The chemical problem at this site is to cover aromatic and aliphatic side chains without stranding the charged groups that lie among them. The surface, built from helices, strands and loops, belongs to YdeE, a predicted transcriptional regulator from Bacillales with an AraC-type DNA-binding domain.

Target sequence: MSETKLPDMTVKDLDELKLVGFRVLCAGDDYINEIPKASSRLSARMKEIKRVVSPVHQYGAFVVEGDEDDNDGYWVCVEVEEVEDIPPDMVTLTVPPQKYAVTRHRGNNKKIMDAYDELHRWINEHHYTRLKNQWHIEKFNSWMDAENVDVELYDTISD

Starting minibinder, 68 residues: GHIPLILPYAALVRLKRSMTREELLERSGGRLAEAEAEGEEAAEEVIKEVVRARLEELYDEAVEAQRQ

Predicted structure:
């Protein structure tokens, strides 16, 4: 039997997360194009956002199995210390305190899905329950080079 | 201009939601029907393969479109 190498996984309890940016809501096969457009808009308009937490990270937030129209889509945001004087065409999202299973992926963009497969397997092996109807987070440390993405994947869980 | 191409999990989830059983069956070359007869776990694995393959097609198309 070959030894199974498990990725480095951890459980984190995060406090409330205040996000400001853009909500992407479109046909399912359009997210691949619309999310990068929103990311570019955020980068170009970052200085309009007050109280941005430093160092700056791009946050993706979404619900896996959302039944509510208000929670559908993908939020492309930055974290702020407080929500102040938000431009009228930007949105805010406050993610409540939640428990997450977390892994970090560095490398090729296409391998993010493999990182999720490993994370989901780890969650199951440790007898956590994925809360697919709660906010999930993707915290990007680097995202401009598709060959060298650096992202922390936050799957929301309960014991 | 250059638009950073990222492939977040949400894109996969939303693509899967938009695909019909008929489309999944066709793209699997009938393997979905066989897997369904074996059980729910087998069917989910075929669906996962089909959706990921479709997402990679869309991603490659987006990359190609940026080069032009």
């Amino acid at each position: 039997m070959s030894e199974t190498k498990l990725p480095d996984m951890t459980v984190k309890d995060l406090d409330e997360l205040k996000l400001v940016g853009f909500r992407v809501l479109c046909a399912g096969d359009d997210y691949i194009n619309e999310i990068p457009k929103a990311s570019s808009r955020l980068s170009a308009r970052m200085k309009e956002i007050k109280r941005v937490v430093s160092p700056v990270h791009q946050y993706g937030a979404f619900v896996v199995e959302g039944d509510e129209d208000d929670n559908d889509g993908y939020w492309v945001c930055v974290e702020v210390e407080e929500v102040e004087d938000i431009p009228p065409d930007m949105v805010t999202l406050t993610v409540p305190p939640q428990k997450y299973a977390v892994t970090r992926h560095r490398g090729n963009n296409k391998k993010i899905m493999d990182a999720y497969d490993e994370l989901h397997r780890w969650i199951n092996e440790h007898h956590y329950t994925r809360l697919k109807n709660q906010w999930h987070i993707e915290k990007f440390n680097s995202w401009m080079d598709a060959e060298n993405v650096d992202v922390e994947l936050y799957d929301t869980i309960s014991d | 201009g250059h638009i950073p191409l990222i492939l977040p999990y949400a894109a996969l989830v939303r693509l899967k939601r938009s695909m019909t059983r008929e489309e999944l069956l066709e793209r699997s070359g009938g393997r979905l029907a066989e897997a369904e007869a074996e059980g729910e776990e087998a069917a989910e694995e075929v669906i996962k393969e089909v959706v990921r393959a479709r997402l990679e097609e869309l991603y490659d198309e987006a990359v190609e479109a940026q080069r032009q």

All structures and binding changes here were computed from modelled interfaces, not measured. The binder met the target through its N-terminal loop, first helix and fourth helix. Each round mutated the baseline, the best design so far. Throughout, mutated residues are the binder's and the partners they touch are the target's.

Round 1 tried P4W+Y59R. P4, in the loop, rested on M144, while Y59, in the fourth helix, lay against I32 and K110 and hydrogen-bonded to N109. With these mutations, predicted affinity fell. W4 still touched M144, but R59 lost the hydrogen bond and put a positive charge beside K110, a plausible source of repulsion.

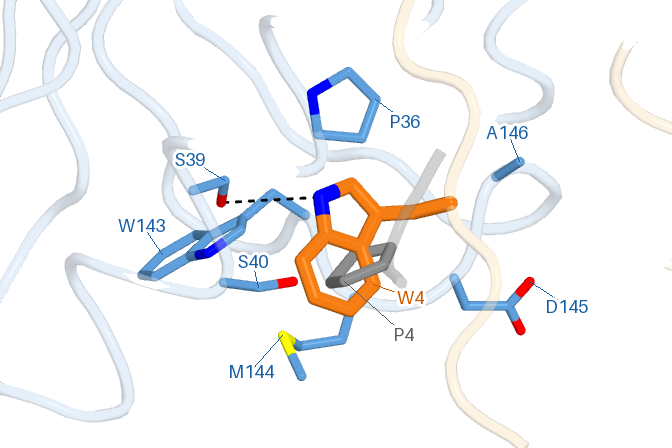
P4W near the target's W143, M144 and D145, with the old side chain gray, the new one orange and target residues blue. Here and below, any dashes link polar atoms that lie close in one sampled model; some don't hold up in repeat predictions, and the text doesn't count them.

Round 2 tested Y9T+R52L. Y9, in the first helix, packed against F62, Y116 and H120; R52, in the fourth, touched M113 and formed salt bridges with D114 and D117. The pair likely made a much looser binder. T9 reached M113 and Y116 but neither F62 nor H120, and L52 kept only M113. Lost aromatic packing and lost charge pairing could both have contributed.

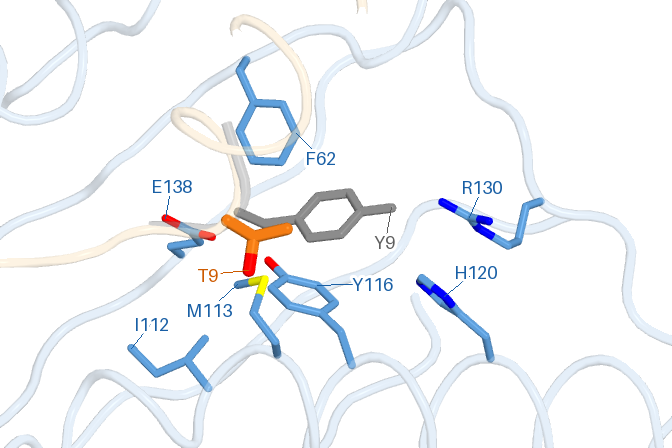
Y9T among the target's F62, M113, Y116 and H120.

Round 3 combined R52D, at that same salt-bridging arginine, with L55I, where the leucine only grazed I32 and M113. Compared with the baseline, this variant showed a large loss of predicted affinity. D52 found no stable partner, and I55 merely brushed I32. An aspartate facing D114 and D117 seemed the likelier culprit.

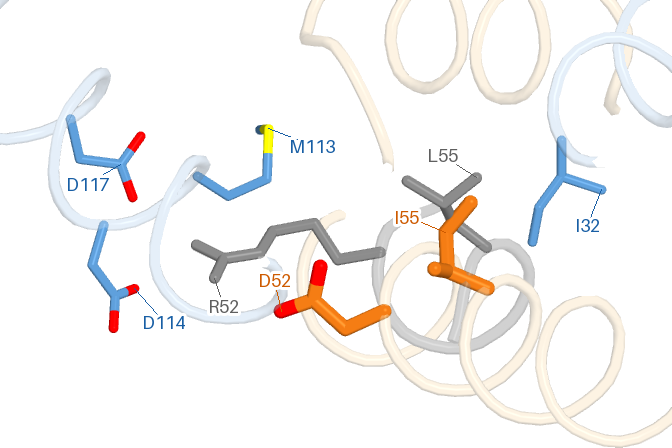
R52D+L55I beside the target's I32, M113, D114 and D117.

Round 4 made I3L+P8F in the loop, where I3 touched P36 and P8 touched I35 and Y74. Predicted affinity rose, and this became the baseline. L3 extended to K37, while F8 kept the proline's partners and added P36 and F140. The ring probably filled more of this hydrophobic patch, though its share of the gain was not isolated.

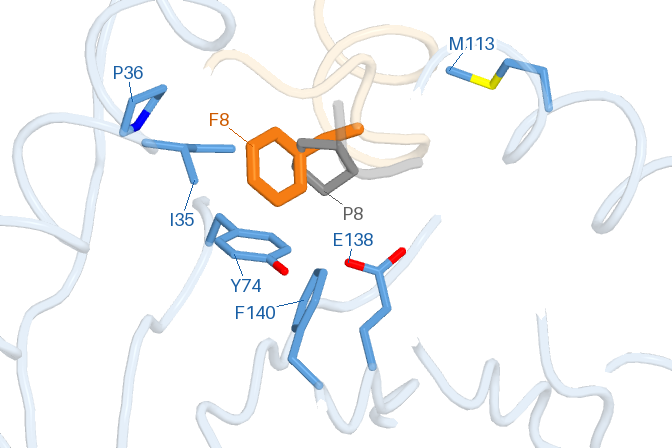
P8F among the target's I35, P36, Y74 and F140.

Round 5 introduced Y9V+R14N. By now Y9 also touched M113 and hydrogen-bonded to R130. R14, in the first helix, lay on Y31, paired with D72 and hydrogen-bonded to the backbone of V63, V64 and G73. The mutations were expected to loosen binding greatly. V9 lost F62, H120 and R130, and N14 retained only Y31. Both replacements were presumably too short to reach the old partners.

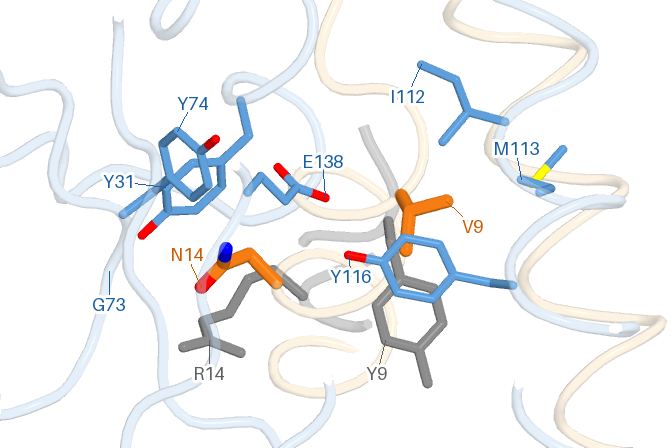
Y9V+R14N near the target's Y31, G73, M113 and Y116.

Round 6 paired L3I, at the leucine touching P36 and K37, with R14E, at the arginine linking D72 to the target's backbone. The variant showed a loss of predicted affinity. I3 gave up K37, and E14 kept Y31 but brought its negative charge close to D72. A carboxylate cannot donate hydrogen bonds to backbone carbonyls, which probably added to the cost.

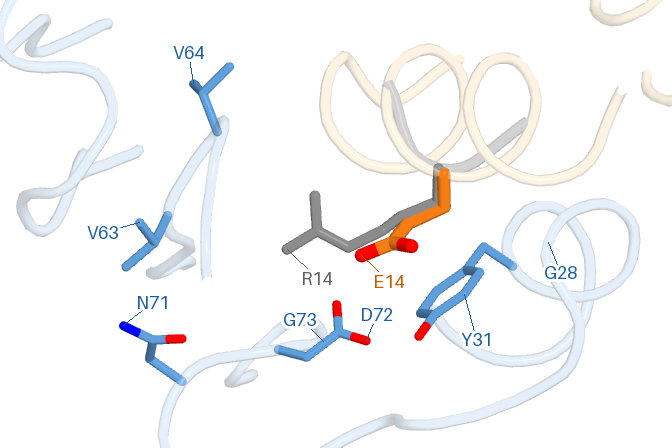
R14E near the target's Y31, V63, V64, D72 and G73.

Round 7 tried I6M+L7R in the loop. I6 contacted N109 and V149, while L7 lay against K110 and made a backbone hydrogen bond to N109. Modelled affinity rose, and the pair joined the baseline. M6 added F140 and W143, and R7 kept the leucine's contacts while gaining a further hydrogen bond to N109. Flexible methionine may have settled better against the aromatic rings, but either mutation could have carried the gain.

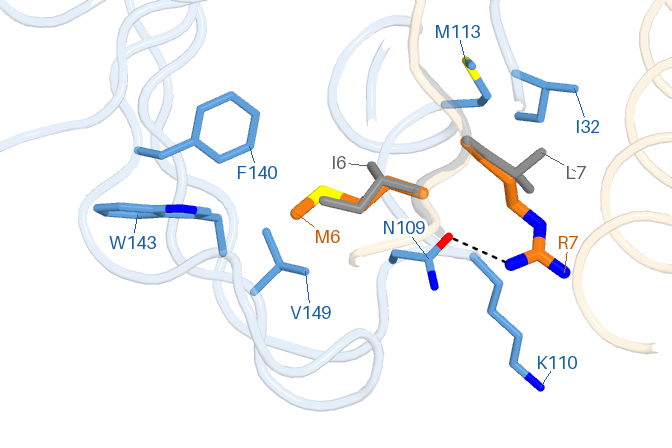
I6M+L7R with the target's N109, K110, F140, W143 and V149.

Round 8 tested A11G+R17Y in the first helix. A11 nestled against Y31 and I32; R17 paired with D72 and hydrogen-bonded to the backbone of G66. These changes likely made a far looser binder. The variant could not be placed reliably, so its contacts offered no explanation. On general grounds, glycine might destabilize the helix, and tyrosine cannot replace a salt bridge.

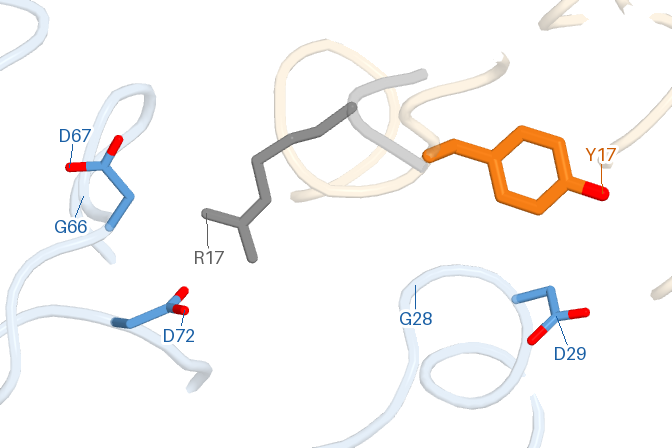
R17Y laid onto the earlier design's pose, near the target's G66, D67 and D72.

Round 9 made L3V+L5I. Both leucines touched P36, and L3 also reached K37. Against the baseline, predicted affinity showed a steep drop. V3 moved to S39 and S40, while I5 added I32 and a backbone hydrogen bond to N109, to which the binder's R7 was no longer bonded. These beta-branched residues apparently favored a different path for the loop.

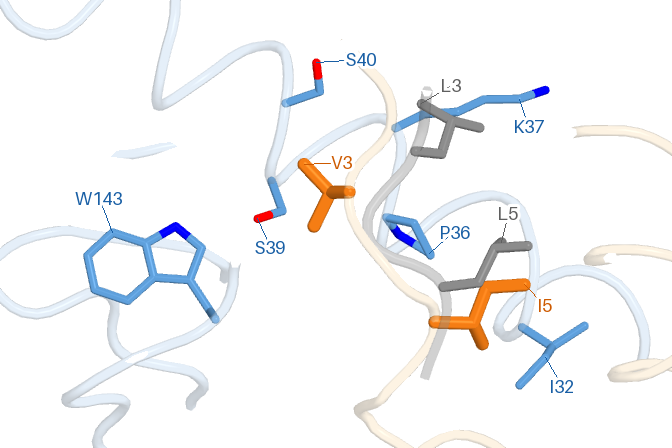
L3V+L5I near the target's I32, P36, K37, S39 and S40.

Round 10 introduced R7I+Y59F. Both original residues hydrogen-bonded to N109, and R7 also lay against K110. With the pair in place, computed affinity fell sharply. I7 kept the backbone bond and touched N109, K110 and M113, while F59 packed against I32, N109 and K110. The extra packing seemingly did not repay the loss of side-chain hydrogen bonding to N109.

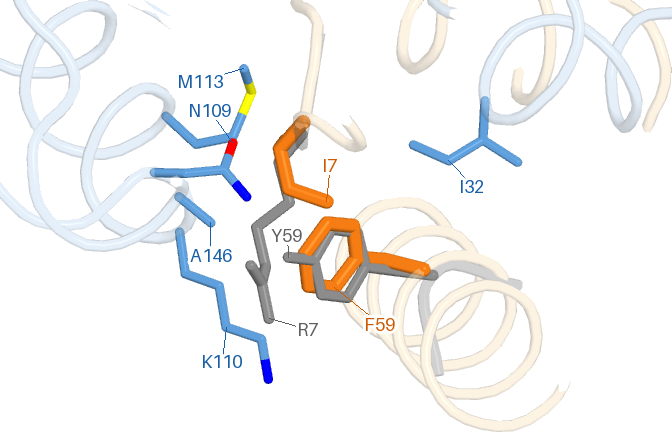
R7I+Y59F around the target's I32, N109, K110 and M113.

Round 11 combined L5P, at the leucine resting on P36, with A11L, at the alanine facing Y31 and I32. The result was predicted to bind much more loosely. P5 touched I32 instead, L11 added I35, and the binder's P4 and F8 both left P36. Proline may have bent the loop away, or leucine may have crowded a space sized for alanine.

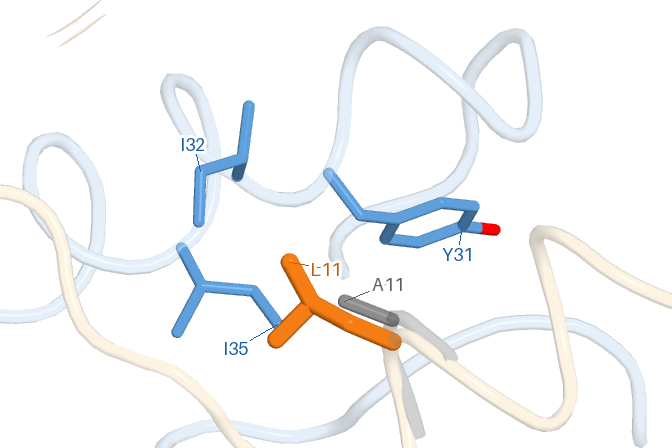
A11L against the target's Y31, I32 and I35.

Round 12 tried F8Y+R14I. F8 sat on I35 and P36, and R14 held D72 and the nearby backbone. The variant showed a large predicted loss of affinity. Y8 shifted to I32, K110 and M113, perhaps because its hydroxyl was unwelcome in the hydrophobic patch. I14 kept only Y31, forfeiting the polar network just as asparagine and glutamate had.

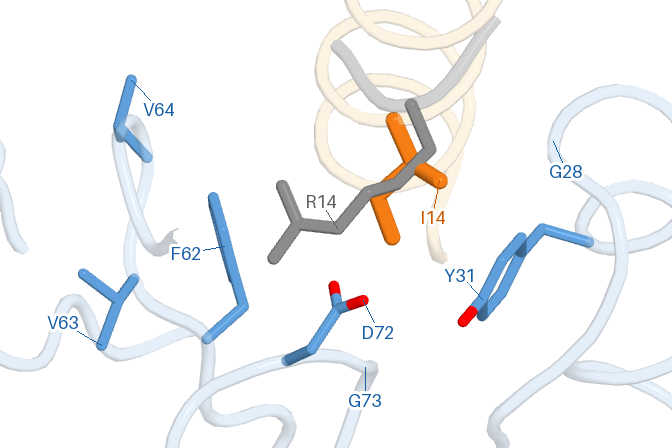
R14I near the target's Y31, V63, V64, D72 and G73.

Round 13 tested M6I+A62Y. M6 contacted N109, F140, W143 and V149, whereas A62, in the fourth helix, scarcely reached N33. Predicted affinity dropped steeply. Y62 packed on N33 and P36, I6 moved to I32 and P36, and the binder's L5 took over N109, F140 and W143. The loop seemed to have slipped by a residue. Since earlier baselines had accommodated I6, the bulky tyrosine may have pushed it.

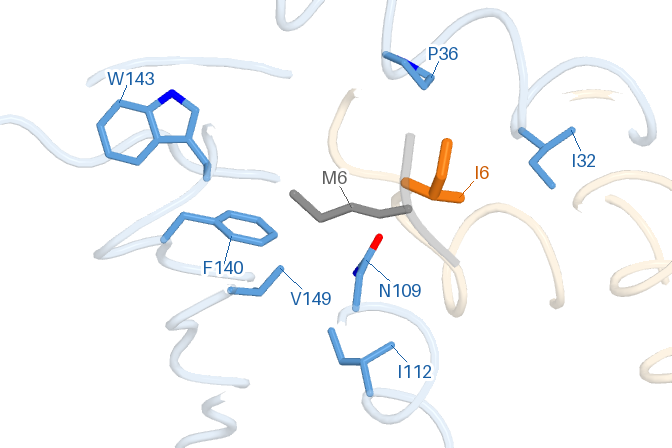
M6I with the target's I32, P36, N109, F140 and W143.

Round 14 made L15N+R52Y. L15, in the first helix, touched D29, and R52 paired with D117. The combination likely left the binder far looser. N15 had no lasting contact, Y52 lay on M113, and the whole binder shifted, breaking the hydrogen bonds from its R14 to V63 and V64. Losing supports on separate helices may have let it move.

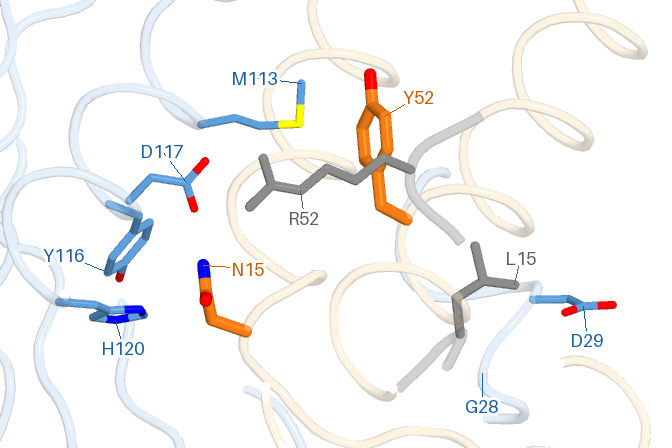
L15N+R52Y near the target's D29, M113, Y116 and D117.

Round 15 introduced F8I+R52M, replacing the ring on I35 and P36 and the arginine paired with D117. Modelled affinity showed a large loss relative to the baseline. I8 touched I35 and Y74 but not P36, and M52 touched only M113. As with every replacement at 52, the salt bridge disappeared, a plausible common cause, although another mutation always came with it.

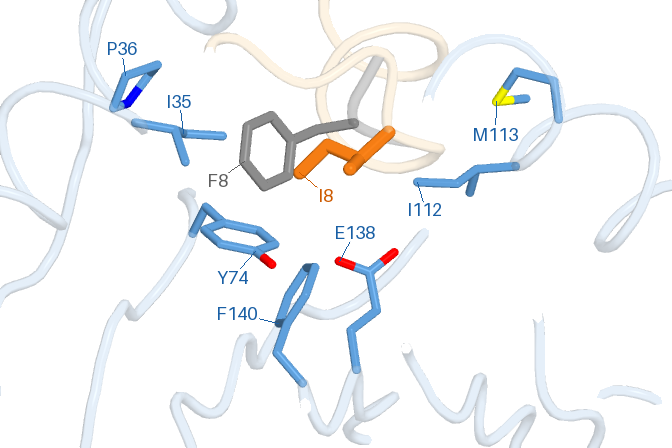
F8I among the target's I35, P36, Y74 and F140.

Round 16 paired P4V with M6V. P4 touched P36 and M144, and M6 touched N109, F140, W143 and V149. Predicted affinity held about level, and the baseline stayed. V4 lay along M144, D145 and A146, while V6 kept only N109. New contacts, including the binder's F8 with Y74 and Y59 with I32, may have compensated. Methionine's aromatic contacts thus appeared dispensable in this setting.

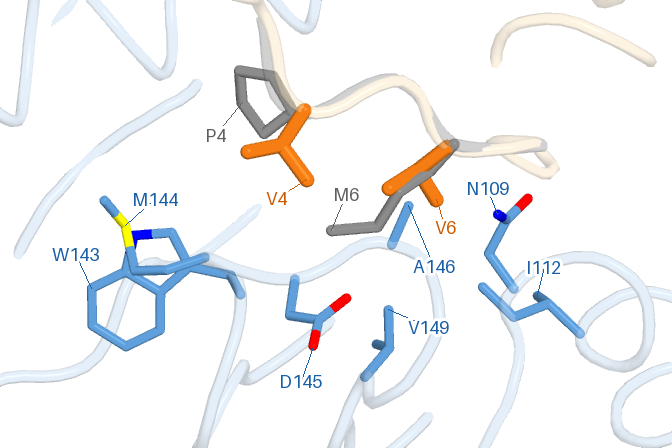
P4V+M6V near the target's N109, W143, M144, D145 and A146.

The best design was therefore the one from round 7, carrying I3L+I6M+L7R+P8F. It had a confidently modelled interface and was predicted to bind far better than the start.

Final sequence: GHLPLMRFYAALVRLKRSMTREELLERSGGRLAEAEAEGEEAAEEVIKEVVRARLEELYDEAVEAQRQ

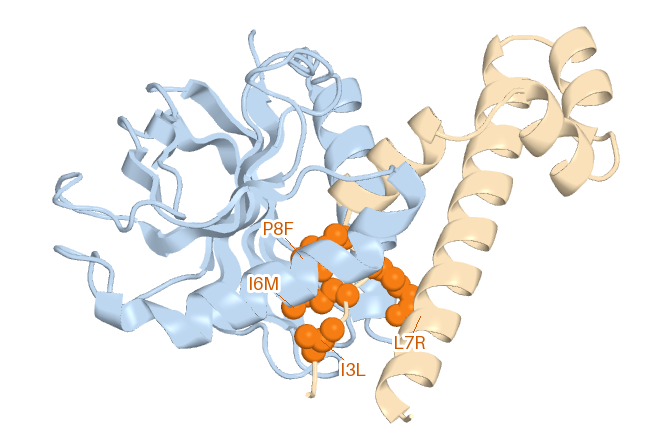
The final complex, with the target pale blue, the binder pale orange and side chains that differ from the start as orange spheres.

Because mutations came in pairs, preferences at single positions remained inferences. In the binder's loop, the predictions favored leucines at 3 and 5 against the target's P36, phenylalanine at 8 over I35 and P36, and arginine at 7 which, with the binder's Y59, hydrogen-bonded to N109. Positions 4 and 6 were more forgiving, accepting valines together. In the helices, they favored tyrosine at 9 among the target's F62, Y116 and H120, alanine at 11 against Y31 and I32, and arginines at 14, 17 and 52 facing D72 and D117, with that at 14 also bonding to the target's backbone. They disfavored acids opposite those aspartates, trading salt bridges for hydrophobic contact, shrinking the side chain at 9, a positive charge at 59, and changes that pulled the loop off its path across P36 and N109.